# Nanobody design against a RidA family protein

Target, a RidA family protein: MKNIIHDIGVASQIGKYSDAVEAPSTSRLLFLSGTPGLTSDGHLPESFEGQAEQAWRNILALLERAAMGPEHLVKISQYLIRPEDISRYPPIRAKWLGDHRPASMLVVIPALVRPDFLIEIEAFAVAPR

Starting nanobody, numbered sequentially along the chain: QVQLQESGGGLVQAGGSLRLSCAASGNISGLYWMGWYRQAPGKERELVAGIANDGNTFYADSVKGRFTISRDNAKNTVYLQMNSLKPEDTAVYYCAVIILRGDSAESYDAYWGQGTQVTVSS

This is the structural model for those sequences.
């Protein structure tokens, strides 16, 4: 059973994501906690691009633990701190998402849990049983 | 329709240098970012270096101080000067470009080159 993309024409006015993604009721679900660009041993890259790369690497590592890949992402939420980083994000996003179009939120917010975090990504994934 | 023309790969001994180039043409209005990714066998594709049309650069930690990215906006061409090459730099190097279609970080088209092999022998 495949996911169903629903399109009302709003996402196409904005960017590379889907207005909605509907998963079959028989899917196994993975809920990924928001992750900053922090490595498992506590290293934090200084640059936005470095943190964004690491945050996506963490997402992919979690997907792999569940025998999933980026094609199984159905919802992502991308929280940035600095408006100037919006223009630095597309190369990283394009690499990690490829042609996949999950439902998506991207916002600039005042702060994350640590002041040195520049990005955090939360995700939901589904796969057939 | 965007065309990317890569050149400059090859075989080099450790400690040597190579210069990669990639020219973008076609429907490139809005060309914002040009850069290089690499992928070694059995490894994930990684962002190596990138440069925006305003000159802002990024380098992966593994290549800082050894690689230099530059761009000629008149020719829509990006260059990667790779010095002090190591065997672990062996990979297929892919040119990539981002064309912005709006103000959203999700509003872009991305294009990838066919890749050029870089092999660094010890």
């Amino acid at each position: 059973m495949k996911n169903i993309i629903h399109d009302i024409g709003v996402a196409s006015q904005i960017g590379k994501y889907s207005d909605a993604v509907e998963a079959p009721s028989t899917s196994r679900l993975l809920f990924l906690s928001g992750t900053p660009g922090l490595t498992s041993d506590g290293h934090l890259p200084e640059s936005f691009e470095g943190q964004a790369e690491q945050a996506w690497r963490n997402i992919l590592a979690l997907l792999e633990r569940a025998a999933m890949g980026p094609e199984h992402l159905v919802k992502i939420s991308q929280y940035l701190i600095r408006p100037e980083d919006i223009s630095r994000y597309p190369p990283i996003r394009a690499k990690w998402l490829g042609d996949h179009r999950p439902a998506s939120m991207l916002v600039v917010i005042p702060a994350l849990v640590r002041p040195d975090f520049l990005i955090e990504i939360e995700a939901f994934a589904v796969a057939p049983r | 329709q965007v065309q990317l023309q890569e050149s400059g790969g090859g075989l080099v001994q450790a400690g040597g240098s190579l210069r990669l180039s990639c020219a973008a043409s076609g429907n490139i209005s809005g060309l914002y970012w040009m850069g290089w990714y690499r992928q070694a066998p059995g490894k994930e594709r990684e962002l190596v270096a990138g440069i925006a049309n305003d000159g802002n650069t990024f380098y992966a930690d593994s290549v800082k101080g050894r690689f230099t990215i530059s761009r000629d906006n008149a020719k829509n061409t990006v260059y990667l000067q790779m010095n002090s090459l190591k065997p672990e730099d062996t990979a297929v190097y892919y040119c990539a470009v981002i064309i912005l279609r709006g103000d959203s970080a999700e509003s872009y088209d991305a294009y990838w080159g066919q890749g050029t092999q870089v092999t660094v022998s010890s």

All structures, and every gain, loss or tie described here, were computed rather than measured.

## 1. Candidate N56D/F58Y

N56D/F58Y, in CDR2, was predicted to boost binding greatly over the starting design and became the reference. N56 had only grazed target R88, whereas the negatively charged D56 formed a salt bridge with it. Y58 kept the packing against target E49 and added S47. Elsewhere, binder L100 gained contact with target P90, and binder Y32 lost its hold on target S87. The benefit could not be assigned to either change alone.

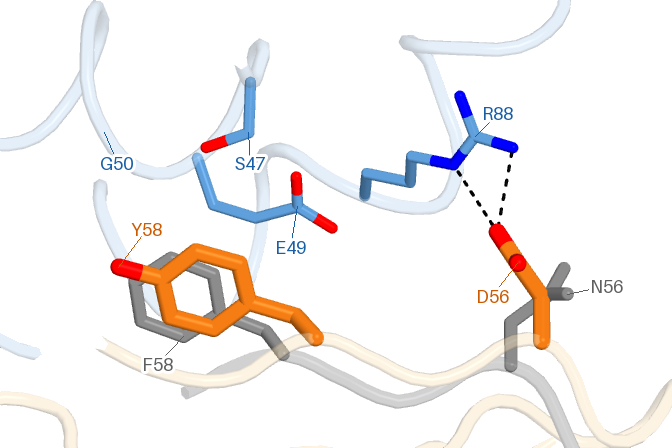
N56D/F58Y near target S47, E49, G50 and R88, with old side chains gray, new ones orange and target residues blue. Here and below, any dashes link polar atoms that lie close in one sampled model; the discussion ignores those that don't recur across predictions.

## 2. Candidate L100I

In CDR3, L100I was predicted to be strongly deleterious and was dropped. L100 had rested against target P90, but the isoleucine variant could not be placed reliably. Branching next to the backbone may have suited this loop poorly.

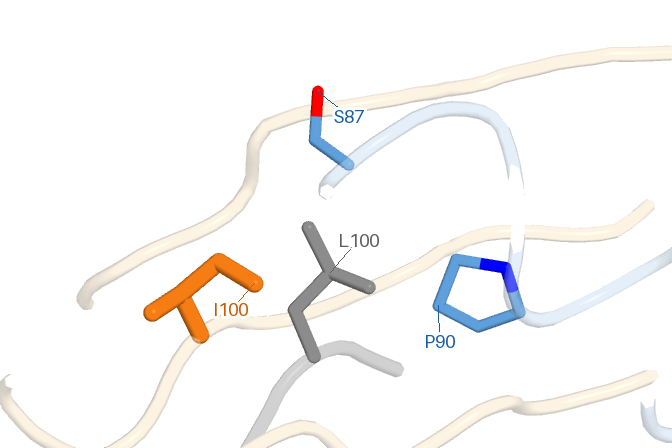
L100I beside target S87 and P90.

## 3. Candidate A105I/E106M

The CDR3 pair A105I/E106M was predicted to be about neutral, so the reference stayed. I105 still touched target I86 but traded Y89 and P90 for S87. M106 lost the glutamate's salt bridge to target R93 and hydrogen bonds to target Q78 and S104. It kept the backbone bond to target K16 and packed against Y89, R93 and L106, so nonpolar contact may have compensated.

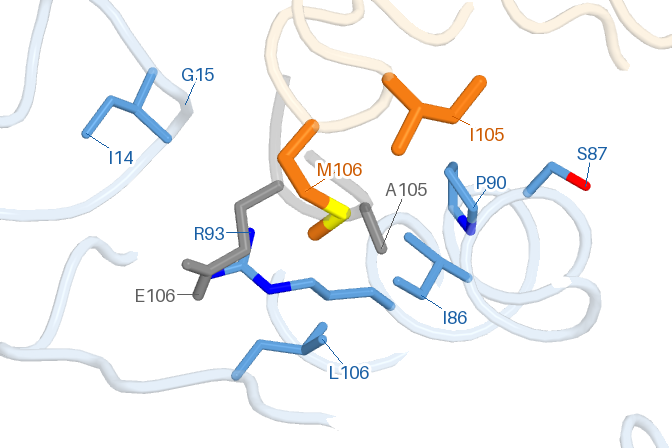
A105I/E106M among target I14, I86, S87, P90, R93 and L106.

## 4. Candidate E106D

On its own, E106D was predicted to diminish binding sharply and was rejected. No credible binding mode emerged. Aspartate kept the charge but was one carbon shorter, probably too short to reach target Q78, R93 and S104 while the backbone stayed bonded to K16.

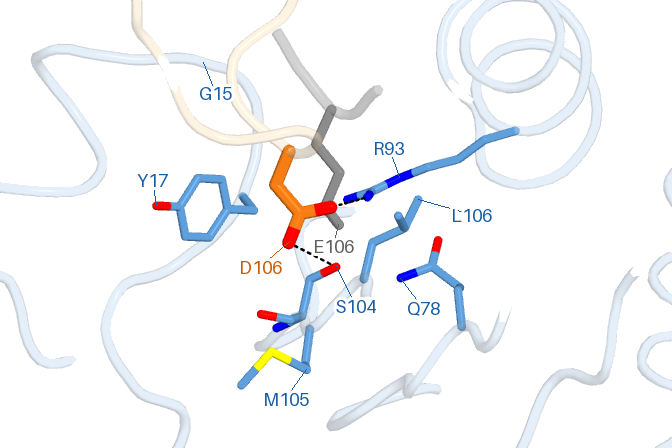
E106D near target Y17, Q78, R93, S104 and L106.

## 5. Candidate E106D/S107A

E106D/S107A was predicted to be highly deleterious and was discarded. Alanine lacked a hydroxyl at a position that had hydrogen-bonded to the backbone of target I14. The complex could not be modelled with confidence, but that was also true of E106D alone, leaving the effect of S107A unknown.

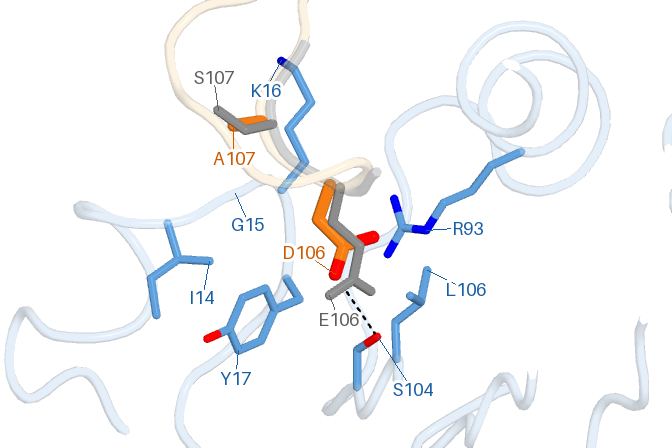
E106D/S107A near target I14, K16, Y17 and R93.

## 6. Candidate S104L/E106N

For S104L/E106N, binding was predicted to diminish greatly, and the reference stood. Binder S104 had only brushed target I14 and I86, and no dependable pose showed whether leucine could fit there. Asparagine gave up both the reach and the charge of E106, a plausible source of the loss.

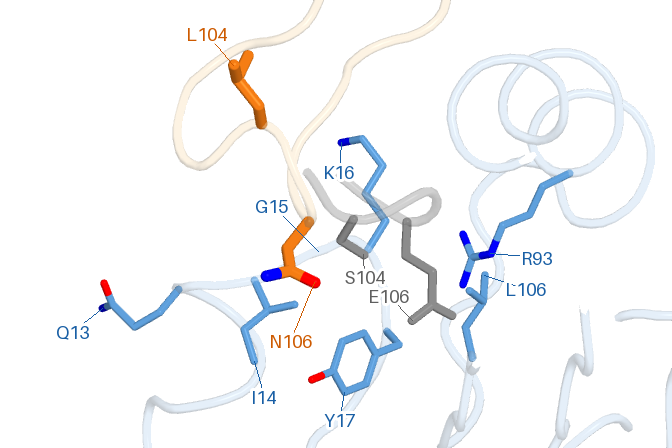
S104L/E106N laid onto the reference pose, near target I14, K16, Y17 and R93.

## 7. Candidate A105Y/E106D

A105Y/E106D was predicted to diminish binding severely and was not kept. Tyrosine might have crowded target I86, Y89 and P90, where the small alanine had nestled. However, the pose was unreliable, and E106D could have accounted for that by itself.

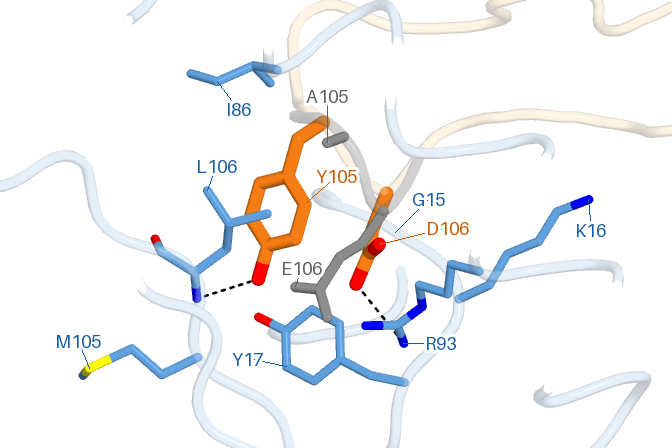
A105Y/E106D near target K16, Y17, I86, R93 and L106.

## 8. Candidate L31K/Y32N

In CDR1, L31K/Y32N was predicted to be beneficial and became the reference. Neither old residue had held a stable contact with the target. K31 only skimmed target S87 and N32 made no lasting contact, so the contacts did not explain the gain.

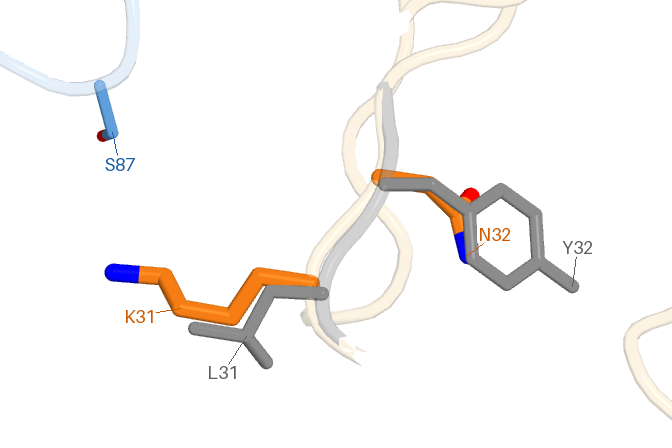
L31K/Y32N beside target S87.

## 9. Candidate Y108H

The CDR3 change Y108H was predicted to be very deleterious and was set aside. Y108 had packed against target K16, P90, R93 and A94 and hydrogen-bonded to K16 and R93. Histidine yielded no trustworthy pose, perhaps because its smaller, more polar ring could not fill this site.

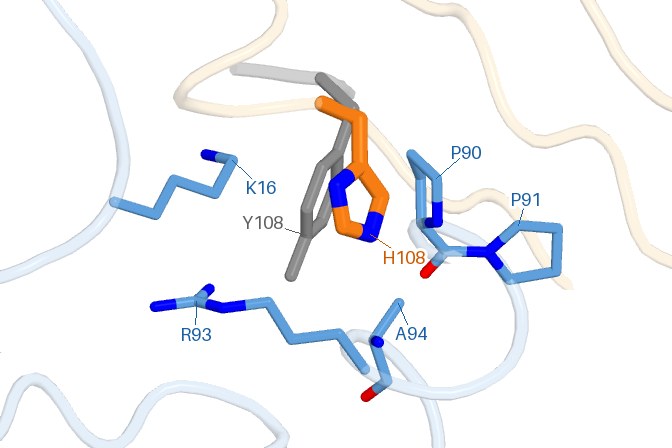
Y108H laid onto the reference pose, near target K16, P90, R93 and A94.

## 10. Candidate A105F/E106S

With A105F/E106S, binding was predicted to diminish steeply, leaving the reference in place. The binder's position was again uncertain. Serine was probably too short to reach the target partners of E106, and phenylalanine may have been too bulky beside target I86, but the effects could not be separated.

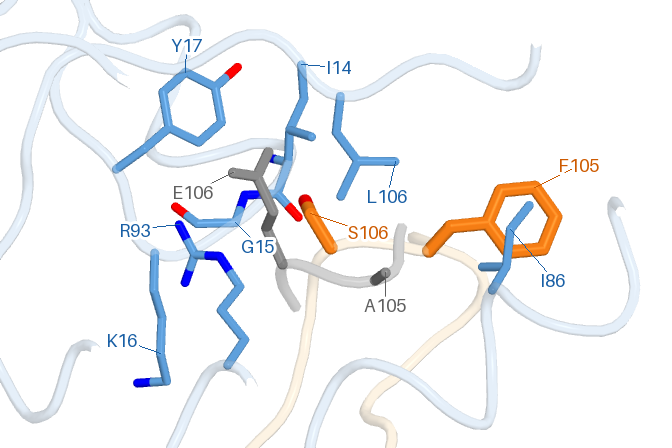
A105F/E106S laid onto the reference pose, near target K16, Y17, I86 and R93.

## 11. Candidate A52F

A52F, in CDR2, was predicted to boost binding and was carried forward as the reference. Alanine had made no persistent contact, while the phenyl ring packed against target S87 and R88, probably filling unused space beside that helix. Binder L47 also exchanged packing on target E53 for a backbone hydrogen bond, and binder I98 lost contact with target P90.

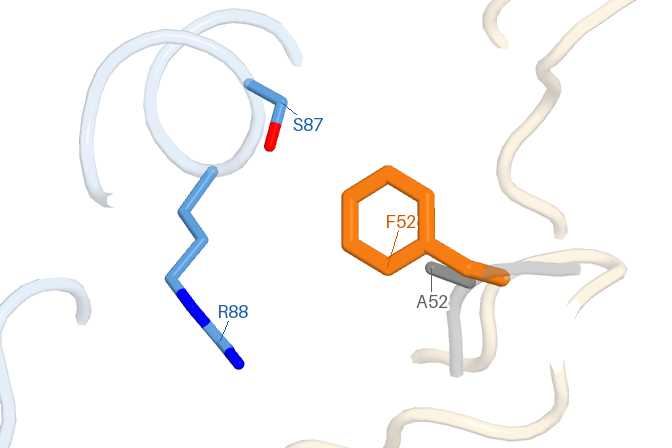
A52F beside target S87 and R88.

## 12. Candidate E106Q/Y108F

E106Q/Y108F was predicted to be deleterious and was not adopted. Both residues kept their packing and their backbone bonds to target K16. Q106, however, replaced the salt bridge to target R93 with a hydrogen bond and lost the bond to Q78. F108, lacking the hydroxyl, no longer hydrogen-bonded to target R93 or the A94 backbone. Preserving shape may have saved the pose while the polar losses weakened it.

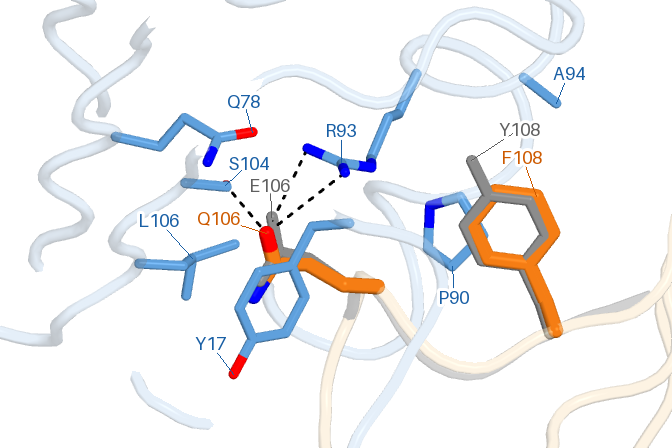
E106Q/Y108F among target Y17, Q78, P90, R93, A94 and S104.

## 13. Candidate I98T/S107P

I98T/S107P, in CDR3, was predicted to diminish binding greatly and was rejected. T98 kept contact with target P91 and added P90. P107 packed against target I14 and G15 but lost serine's hydrogen bond to the I14 backbone. Neighboring E106 lost its bond to target Q78 and its packing on R93 and L106. Proline may have distorted the loop, although neither change was tested alone.

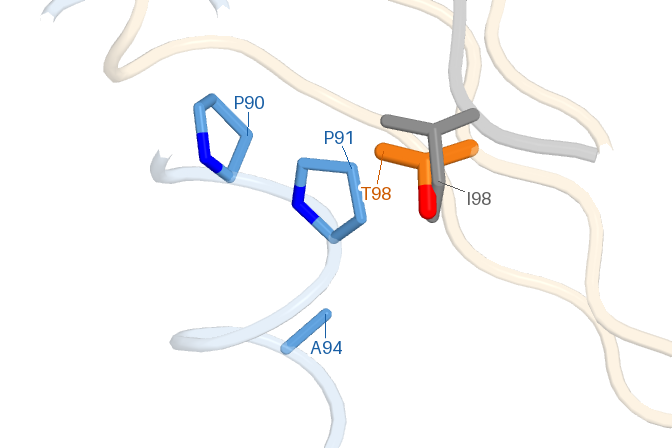
I98T near target P90, P91 and A94.

## 14. Candidate T57K/Y58F

The CDR2 pair T57K/Y58F was predicted to be roughly neutral, and the reference was retained. T57 had scarcely touched target R88, and K57 found no stable partner. F58 packed against target E49 as Y58 had, suggesting that the hydroxyl mattered little.

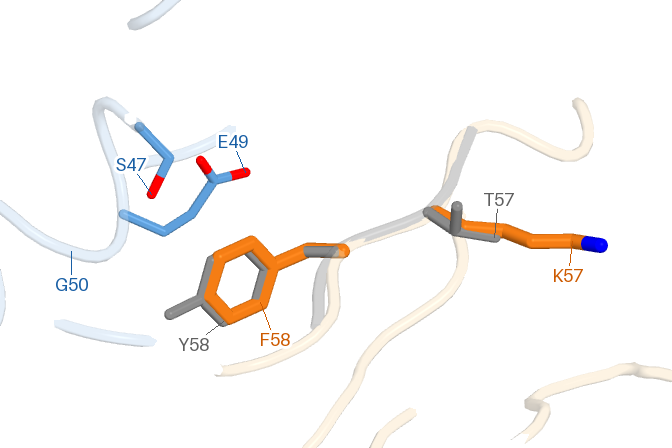
T57K/Y58F near target S47, E49 and G50.

## 15. Candidate Y108V

Y108V was predicted to be strongly deleterious and was discarded. Valine touched only target P90, giving up tyrosine's packing and hydrogen bonds with K16, R93 and A94. Binder L100 also lost contact with target P90, and a new hydrogen bond from binder K31 to target S87 apparently did not compensate. As with histidine, the side chain seemed too small for the site.

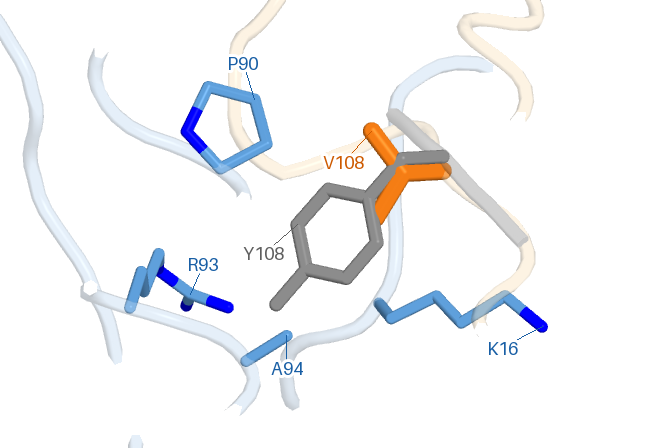
Y108V near target K16, P90, R93 and A94.

## 16. Candidate D56N/T57I

For D56N/T57I, the predicted effect was close to neutral, so the reference held. N56 lost the salt bridge and only grazed target R88, while I57 had no steady contact. The bridge therefore seemed dispensable in this background, unless T57I offset its loss.

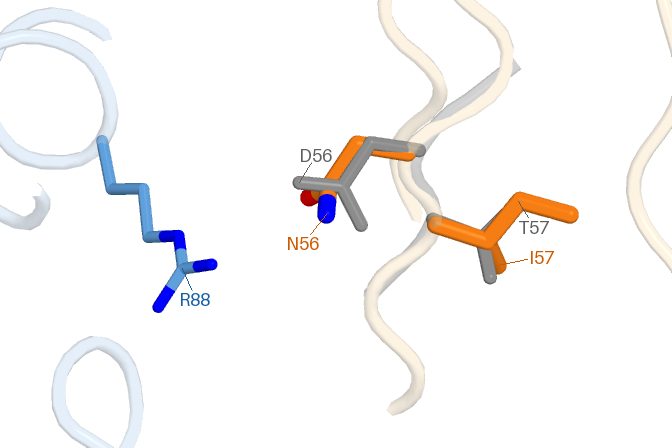
D56N/T57I beside target R88.

## 17. Candidate T57K/L100Y

T57K/L100Y was predicted to leave binding about unchanged and was not kept. K57 again held no contact. Y100 preserved leucine's packing on target S87 and P90 and added a hydrogen bond to the S87 backbone, while binder Y108 lost its backbone bond to target K16. The tolerance of tyrosine suggested that isoleucine's problem had been branching rather than bulk.

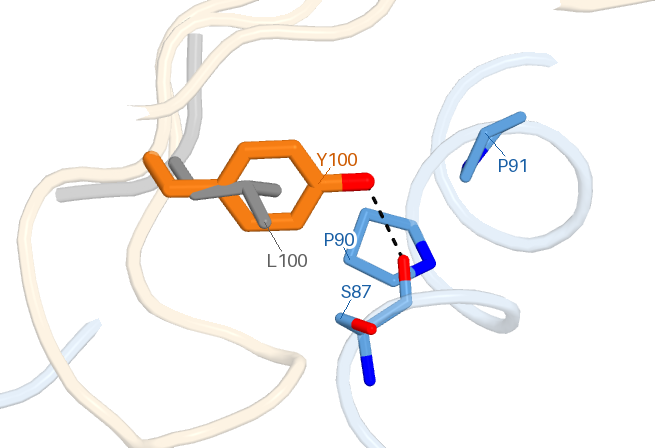
L100Y near target S87, P90 and P91.

## Final design

The best design carried L31K/Y32N/A52F/N56D/F58Y. It was predicted to bind far better than the starting nanobody, with a confidently modelled interface.

Final sequence: QVQLQESGGGLVQAGGSLRLSCAASGNISGKNWMGWYRQAPGKERELVAGIFNDGDTYYADSVKGRFTISRDNAKNTVYLQMNSLKPEDTAVYYCAVIILRGDSAESYDAYWGQGTQVTVSS

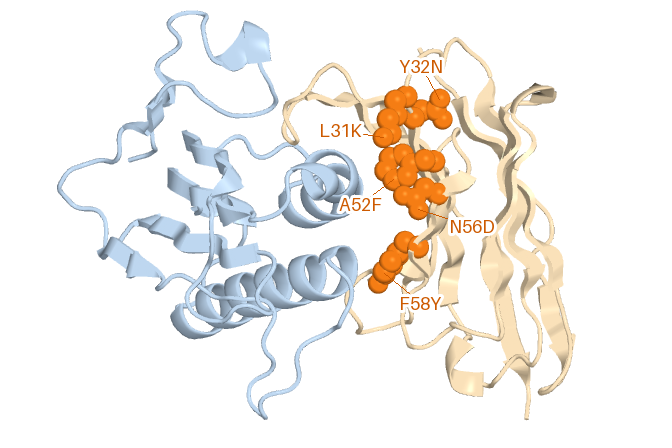
The final complex, with the target pale blue, the binder pale orange and side chains that differ from the start as orange spheres.

## What the predictions favored

The predictions favored preserving the CDR3 contacts around target K16 and R93. Binder position 106 appeared to need a long side chain: glutamate served well, and methionine was tolerated alongside A105I. Position 108 favored tyrosine, offering both a large ring and a hydroxyl. Binder S107 and D109 bonded to target I14 and K16, respectively, while A105 and L100 lay against the helix bearing target P90.

Gains came from CDR1 and CDR2, most clearly from an aromatic ring at binder position 52 against target S87 and R88. Position 58 accepted either ring tried against target E49, while positions 56 and 57 seemed permissive. Framework residues Y37, E44, R45, L47 and W112 also contacted the target, notably at K95, R57 and E53, but were never varied.

The predictions disfavored short side chains at binder position 106, smaller ones at 108 and isoleucine at 100. Proline at 107 and aromatics at 105 were also suspect, although they appeared only alongside other changes.